The target is a DUF1934 domain-containing protein from Prevotellamassilia, and the binder is a nanobody.

Target sequence: MKKIKIESSLLTHTEHGEERIENQTEGHCEVGEHGVRLTFDELEENRHTVWVIADGLAECRRSGDVTSRFVFVPQRMLEAPYVIHGQTLPMQLYTHALSLKLSPKGGRCEIRYTLLQGGQAVADNHLELRFTFL

Starting binder sequence: QVQLQESGGGLVQAGGSLRLSCAASGSSISNQIVGWYRQAPGKQREFVAISRGRVTNYAGSVKGRFTISRDNAKNTVYLQMNSLEPEDTAVYYCNVIVGGRSYWGQGTQVTVSA

This is the structural model for those sequences.
Amino acid sequence: MKKIKIESSLLTHTEHGEERIENQTEGHCEVGEHGVRLTFDELEENRHTVWVIADGLAECRRSGDVTSRFVFVPQRMLEAPYVIHGQTLPMQLYTHALSLKLSPKGGRCEIRYTLLQGGQAVADNHLELRFTFL
Amino acid sequence: QVQLQESGGGLVQAGGSLRLSCAASGSSISNQIVGWYRQAPGKQREFVAISRGRVTNYAGSVKGRFTISRDNAKNTVYLQMNSLEPEDTAVYYCNVIVGGRSYWGQGTQVTVSA
Repeated sequence: MKKIKIESSLLTHTEHGEERIENQTEGHCEVGEHGVRLTFDELEENRHTVWVIADGLAECRRSGDVTSRFVFVPQRMLEAPYVIHGQTLPMQLYTHALSLKLSPKGGRCEIRYTLLQGGQAVADNHLELRFTFL
Repeated sequence: QVQLQESGGGLVQAGGSLRLSCAASGSSISNQIVGWYRQAPGKQREFVAISRGRVTNYAGSVKGRFTISRDNAKNTVYLQMNSLEPEDTAVYYCNVIVGGRSYWGQGTQVTVSA
């Protein structure tokens, strides 16, 4: 388990316009036979995040004020529920593309996906995660 | 830091209407999950309404009577409450989720008299 710097950039498009959200924090990376596990906290956001990323599959679990589990499989629509103060908000996500590129110094993950609620698209997202071994 | 400020509460007779407002500052609400919750004396805070984009969900007890909406230009969330009943008496709280973190206002009192 190695200490890392994590940088994220989310470009989100909705009916209300476009927004870019960028974050930087520190966390830990475990390099496995088939991928990586990234773990980090964003204390200002009261959020704990675990990414498991492999070729063709990514999972993001978030906990804190909101609990969610997003599973990304290219060309698949999967359930992605949010739990907010005891209330489940049923969401789905459709993954257009997922890539993971690793190097001796860290890695980069890019995910393009659509969030849906009640079967209707509510956001088109482009997420980039970069992590660098410290 | 996200700050939320509710207004529009008050005393109303049963069958009446009120519109609550929640002005947000420190972050845009246009792409965020927003909601309303309420707490009656001696009870736990309970869900009333939640919204993201055009999709809404309501507690069964208020469905058809309450409407959540927003004005992104004013960065403000609304709760239109119609056909009010004494059981709707509570402190109403605005909630916004920003970056996975929940932010709450101080609440506004709604009192429905028979």

Every structure below, and every effect on binding, is computed by a structure prediction model that scores the interface; nothing is measured.

Variant 1: S30E, R54I, S102Q

Numbers count straight along each chain shown. The starting design is the current lead, and the model finds no dependable placement for it on the target, so its contacts cannot be read. Three mutations, one in each binding loop, are made together: S30E in CDR1, R54I in CDR2 and S102Q in CDR3. Does the trio help?

Result: No, this variant ranks worse, and the starting design remains the current lead. The new side chains have no reliable placement either, so the contacts cannot say which mutation does the harm.

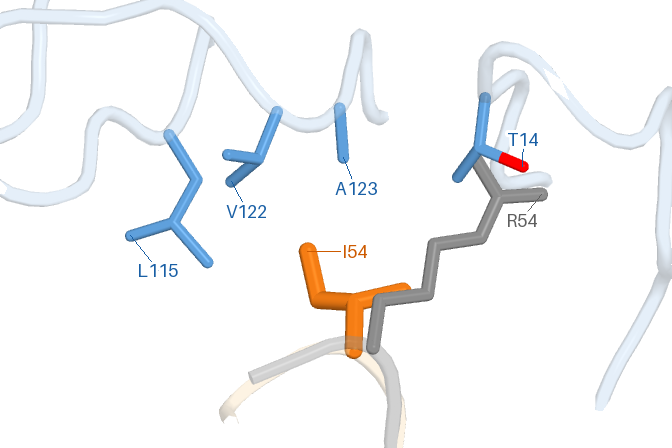
Close-up of R54I, with the old binder laid onto the new pose: the old side chain is gray, the new one orange, and target residues T14, L115, V122 and A123 are blue. Dashes in these pictures mark polar contacts in a single prediction; some don't hold up in repeat predictions, and the text doesn't count them.

Variant 2: G99R

G99 sits in CDR3 of the starting design, still without a readable contact. The mutation G99R replaces the smallest residue with a long, positively charged one. What does that do to the prediction?

Result: The variant ranks better and becomes the current lead. Contacts can now be read, and the backbone of R99 forms an H-bond to R47, on a strand of the target. Glycine has a backbone too, so this bond alone does not explain the gain; the larger, charged side chain probably contributes.

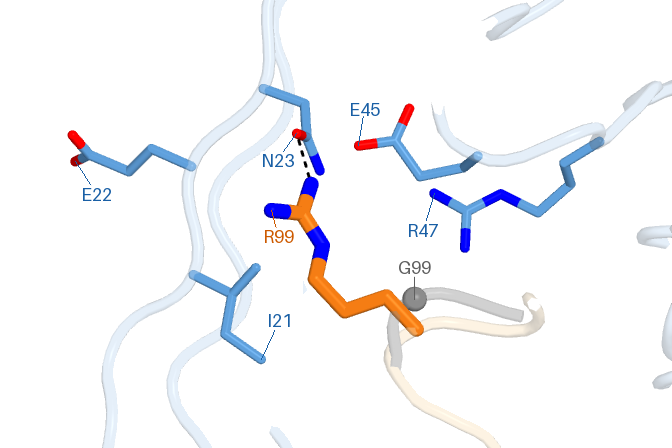
Close-up of G99R with target residues I21, E22, N23, E45 and R47.

Variant 3: I33D

In the current lead, I33 in CDR1 lies against three residues on the target's strands: Y82, I84 and L89. The mutation I33D puts a small acid in place of this greasy side chain. How much does the swap cost?

Result: Almost nothing, since the variant ranks about the same; it is not carried forward. D33 forms an H-bond to Y82 and still touches I84, while the binder's R52 loses its contact with L89. A plausible reading is that the new polar bond makes up for the lost greasy contact.

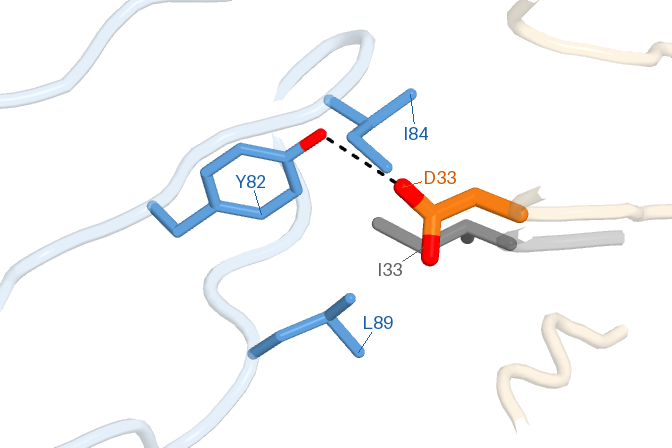
Close-up of I33D with target residues Y82, I84 and L89.

Variant 4: S30G, R54G, S102I

Again one mutation falls in each loop. In the current lead, S30 rests on H16 of the target, and R54 has no lasting contact. S102 is busier: its backbone H-bonds to D65, it sits against that same residue, and it H-bonds to H85. Can the binder absorb S30G, R54G and S102I at once?

Result: It cannot. The variant ranks far worse, the predicted placement is lost, and the lead stays as it was. Greasy isoleucine cannot H-bond to H85 through its side chain, which may matter here, but the three mutations are not separated.

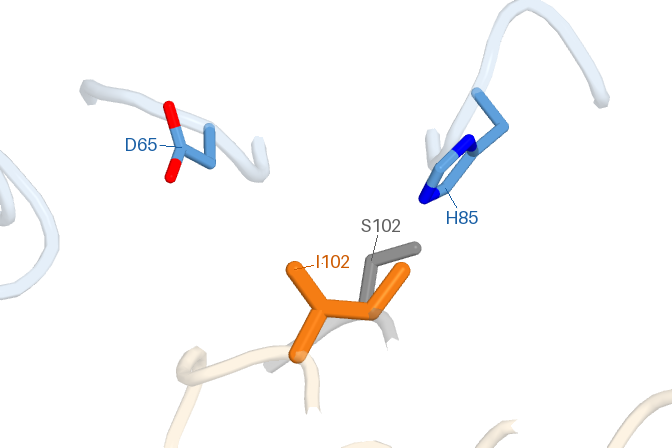
Close-up of S102I with target residues D65 and H85.

Variant 5: R52F

R52, in CDR2, lies against the target's L89 and Q117. Its neighbourhood is largely greasy, with Y82 and M91 close to L89. Does the mutation R52F, which trades a charge for an aromatic ring, suit this spot?

Result: It does: the variant ranks better and is the new current lead. F52 covers Y82, L89 and M91, and its backbone H-bonds to Q117, as does the backbone of R54. The likely reason is that a flat, greasy ring matches these residues better than a charged chain.

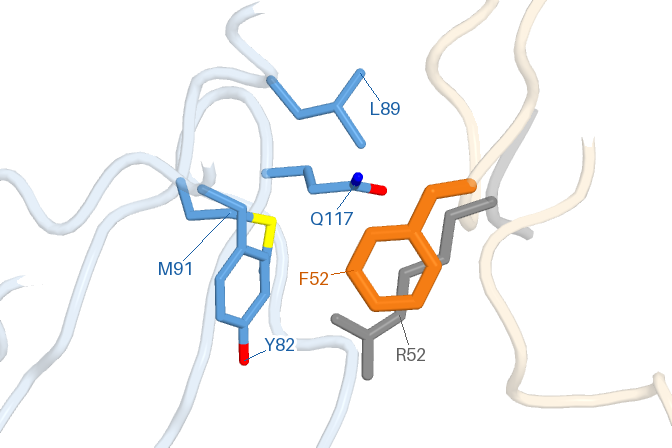
Close-up of R52F with target residues Y82, L89, M91 and Q117.

Variant 6: S30I

S30, in CDR1, rests on H16, in a loop of the target. It has changed before only in company. What does S30I do alone, turning a small polar residue into a larger greasy one?

Result: Very little. The variant ranks level with the current lead, which is kept. I30 touches H16 just as S30 does, so this edge of the interface seems tolerant of both side chains.

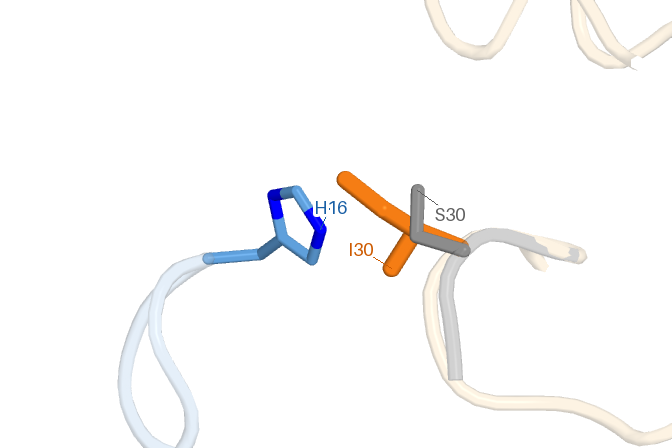
Close-up of S30I with target residue H16.

Variant 7: R99K

R99 in CDR3 now lies against I21, and its backbone H-bonds to R47; both partners are on target strands. The mutation R99K keeps the positive charge but changes the group that carries it. Is arginine itself required?

Result: Apparently not, for the variant ranks about the same, and the current lead keeps its arginine. K99 repeats both contacts. Since lysine is also long and positively charged, the similar result is unsurprising.

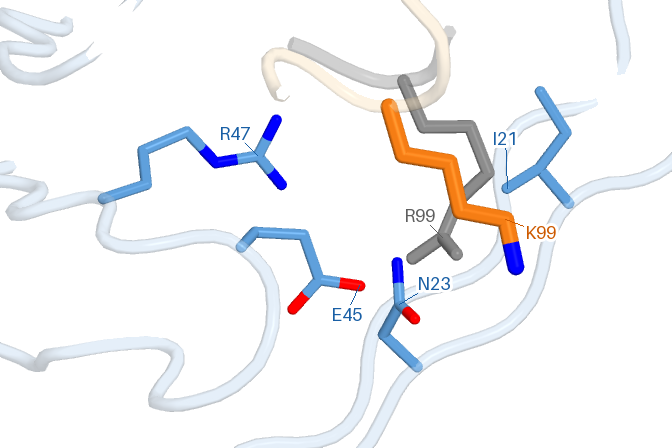
Close-up of R99K with target residues I21, N23, E45 and R47.

Variant 8: S102N

S102 in CDR3 still holds D65 through a backbone H-bond and direct contact, and H85 through another H-bond. Both target residues lie in loops. The mutation S102N stays polar but is bulkier. Is polarity enough?

Result: No. The variant ranks far worse, no trustworthy placement survives, and the current lead stands. With only one mutation made, the loss belongs to S102N. Asparagine can also H-bond, so its extra size is the likelier problem.

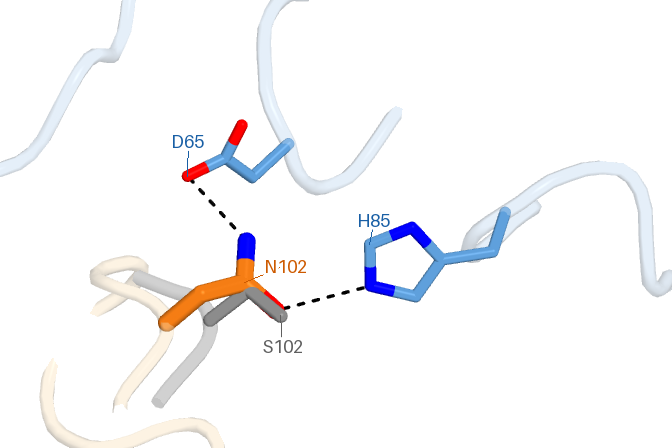
Close-up of S102N with target residues D65 and H85.

Variant 9: F52N

F52 in CDR2 covers Y82, L89 and M91, while its backbone H-bonds to Q117. Suppose the ring gives way to a small polar side chain, by the mutation F52N. Does the backbone bond hold things together?

Result: It does not; the variant ranks far worse, the predicted placement collapses, and F52 stays in the current lead. Asparagine has neither the ring nor the greasy surface to cover those three residues, which probably explains the drop.

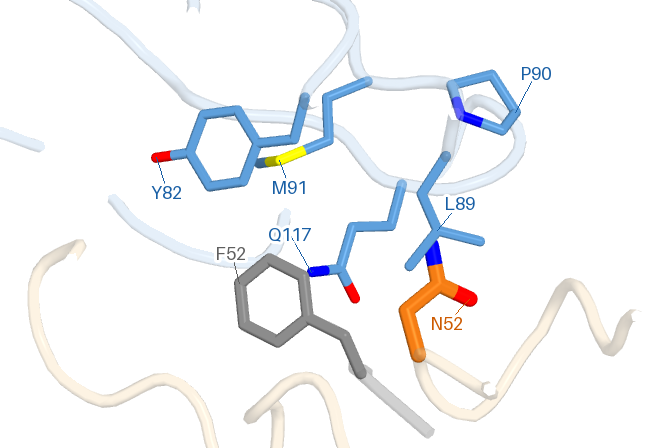
Close-up of F52N with target residues Y82, L89, P90, M91 and Q117.

Variant 10: S30H, I97P, S102T

Here S30 rests on H16, I97 in CDR3 lies against V66 and I84, and S102 bonds to D65 and H85. The mutations are S30H, I97P and S102T, the last adding only a methyl group while keeping the hydroxyl. How does the set fare?

Result: The variant ranks far worse and loses its dependable placement, so the current lead is unchanged. Proline stiffens a loop and threonine is bulkier than serine; either could contribute, but the set cannot tell them apart.

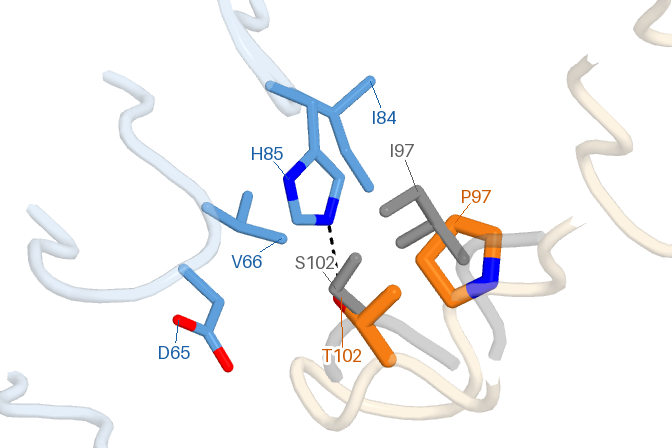
Close-up of I97P and S102T with target residues D65, V66, I84 and H85.

Variant 11: N57P

N57, near the end of CDR2, only grazes Q87 on a target strand. The mutation N57P gives it a rigid, less polar side chain. Does so light a contact matter?

Result: Hardly, as the variant ranks about the same and the current lead is retained. P57 moves onto L89, and the binder's I50 takes up contact with Q87, but R99 lets go of I21. These small gains and losses seem to balance.

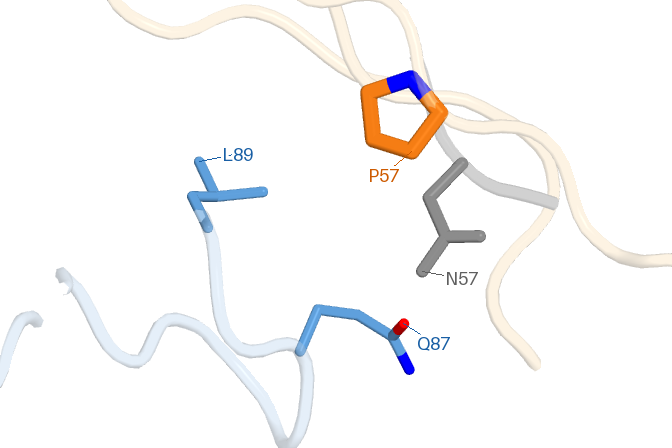
Close-up of N57P with target residues Q87 and L89.

Variant 12: G100P

G100 in CDR3 makes only light contact with E45, R47, D65 and V66 of the target. Its neighbours do more: R99 touches I21 and uses its backbone to H-bond to R47, and the side chain of R101 H-bonds to the backbone of E44. What follows from G100P?

Result: The variant ranks far worse, and the current lead keeps its glycine. P100 itself gains firmer contact with E45 and R47, yet all three neighbouring contacts vanish. Glycine is flexible and proline rigid, so the mutation probably hurts by disturbing the loop around it.

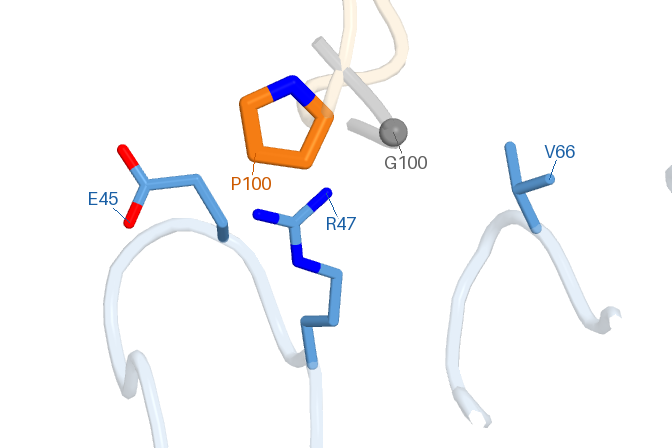
Close-up of G100P with target residues E45, R47 and V66.

Variant 13: F52D

F52 is tested again, with its ring on Y82, L89 and M91 and its backbone H-bonded to Q117. The mutation F52D brings in a small, negatively charged side chain. Does a charge do any better here than asparagine?

Result: No better: this variant also ranks far worse, without a reliable placement, and the current lead holds. Aspartate, like asparagine, is small and polar, a poor match for a greasy patch.

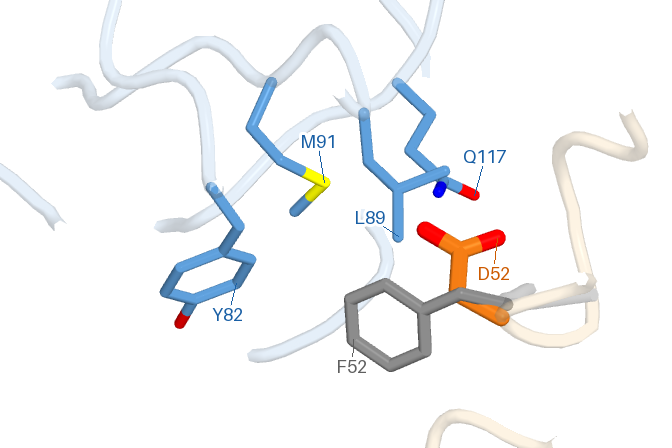
Close-up of F52D, with the variant laid onto the earlier design's pose, and target residues Y82, L89, M91 and Q117.

Variant 14: Q32R, G53F, V55I

In the current lead, Q32 in CDR1 has no lasting contact, G53 in CDR2 only brushes Q117, and V55, also in CDR2, lies against Q117. The mutations Q32R, G53F and V55I all enlarge the side chain. Does the added reach pay off?

Result: Yes, the variant ranks better and becomes the current lead. R32 forms a salt bridge with E19, F53 covers T14 and V122, and I55 reaches L89 and P90 as well as Q117, with a backbone H-bond to Q117. R54 also gains contact with V122. Opposite charges and extra greasy surface are likely helps, though their shares are unknown.

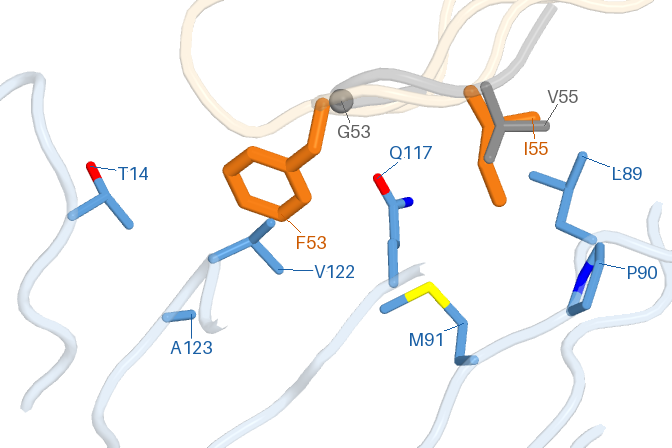
Close-up of V55I and G53F with target residues T14, L89, P90, M91, Q117, V122 and A123.

Variant 15: I29V

I29 lies in CDR1 but has no lasting contact with the target. The mutation I29V trims it slightly and keeps it greasy. Should anything change?

Result: Nothing much does. The variant ranks about the same, the current lead is kept, and V29 has no lasting contact either. So mild a change, away from the target, would be expected to have little effect.

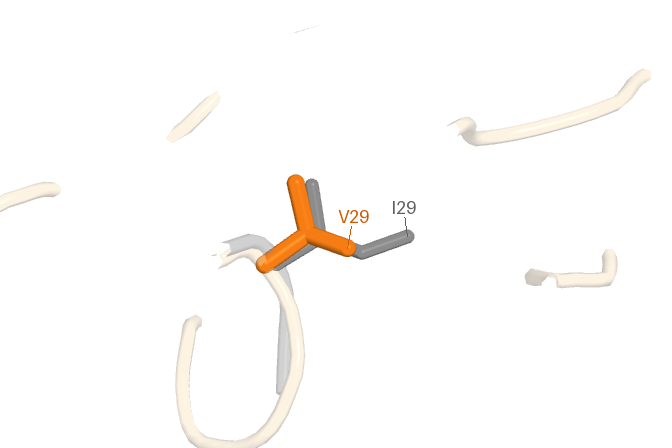
Close-up of I29V, where no target residue is close enough to be drawn.

Variant 16: I55N

I55 touches L89, P90 and Q117, and its backbone H-bonds to Q117. With the mutation I55N, the backbone might keep its bond while the side chain turns polar. Which part counts for more?

Result: The side chain appears to count, because the variant ranks worse and I55 remains in the current lead. N55 keeps the backbone bond but loses the side chain's contacts. Elsewhere, I33 loses Y82 and R99 loses I21. A polar side chain is probably a poor substitute beside L89 and P90.

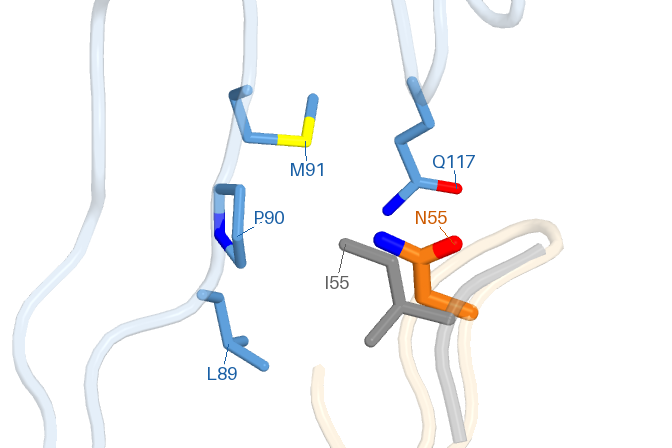
Close-up of I55N with target residues L89, P90, M91 and Q117.

Variant 17: F52W, I55L, G100P

Two mutations here are conservative: F52W keeps an aromatic ring on Y82, L89 and M91, and I55L keeps a greasy side chain on L89, P90 and Q117. The third, G100P, returns to the glycine that lightly touches E45, R47, D65 and V66. What is the net effect?

Result: The variant ranks worse, leaving the current lead in place. W52 and L55 reproduce the contacts of the residues they replace, backbone H-bonds to Q117 included. F53 gains Q117, and N57 an H-bond to Q87. P100 touches E42 and H-bonds to R47 through its backbone, but R99 loses I21 and R47 and ends up near the like-charged R62 of the target, while I97 loses V66. The losses gather in CDR3, which hints at G100P without proving it.

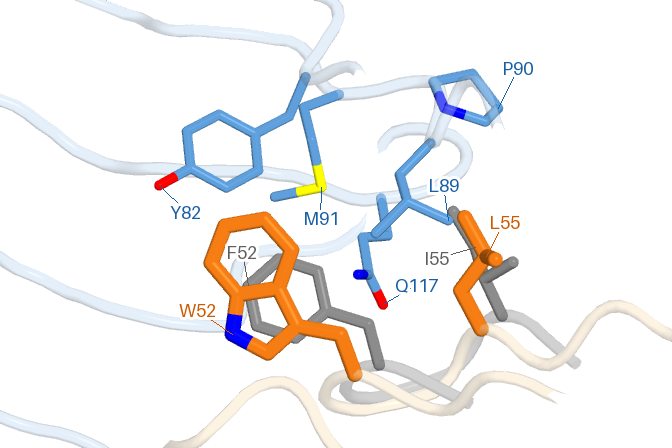
Close-up of F52W and I55L with target residues Y82, L89, P90, M91 and Q117.

Variant 18: R54K

R54 in CDR2 now H-bonds to Q117 through its backbone, H-bonds to Q120, and lies against Q120 and V122. The mutation R54K retains the charge. Is the contact with Q120 essential?

Result: It seems not to be. The variant ranks about the same, and the current lead keeps R54. K54 holds Q117 and V122 but gives up Q120, so the shared length and charge may be enough.

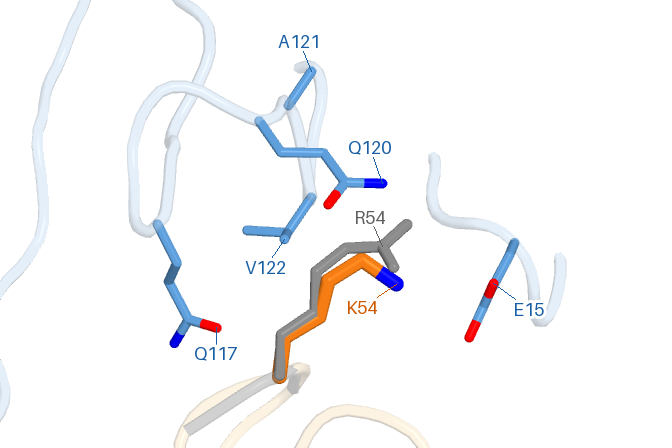
Close-up of R54K with target residues E15, Q117, Q120, A121 and V122.

The overall best is therefore the lead from variant 14, carrying G99R, R52F, Q32R, G53F and V55I. It ranks far better than the starting design, with a confident predicted interface.

Final binder sequence: QVQLQESGGGLVQAGGSLRLSCAASGSSISNRIVGWYRQAPGKQREFVAISFFRITNYAGSVKGRFTISRDNAKNTVYLQMNSLEPEDTAVYYCNVIVRGRSYWGQGTQVTVSA

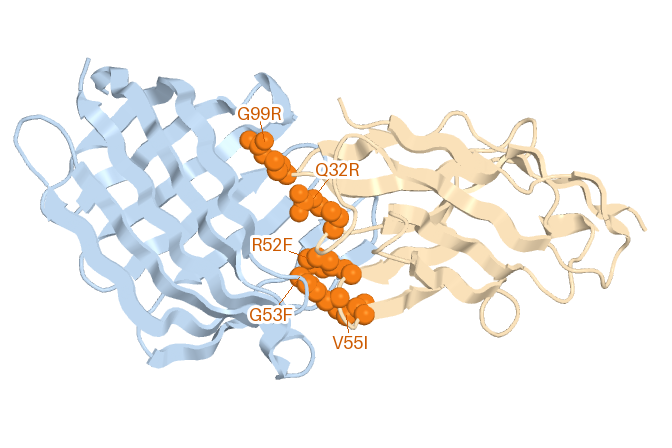
The whole final complex, with the target in pale blue, the binder in pale orange, and the side chains that differ from the start as orange spheres.

What this target wants from a binder

The predictions favor a greasy CDR2 set against Y82, L89, P90 and M91. Position 52 wants an aromatic ring: phenylalanine beats arginine, and asparagine and aspartate fail badly. Position 55 wants a greasy side chain rather than asparagine. Phenylalanine at 53 comes with added contact to T14 and V122, but its own share is untested.

Positive charge suits the positions facing the target's acids. At 99, arginine or lysine serves, and the final model pairs R99 with E45. At 32, arginine meets E19, though its benefit is not isolated.

In CDR3, the predictions favor keeping the small serine at 102, beside D65 and H85; asparagine alone is enough to undo the placement. Glycine at 100 is best left alone, since proline there upsets its neighbours.

Other positions are forgiving: 29, 30, 33, 54 and 57 each accept at least one single mutation with little change. What to avoid, then, is polar replacement at 52 or 55, bulk at 102 and rigidity at 100.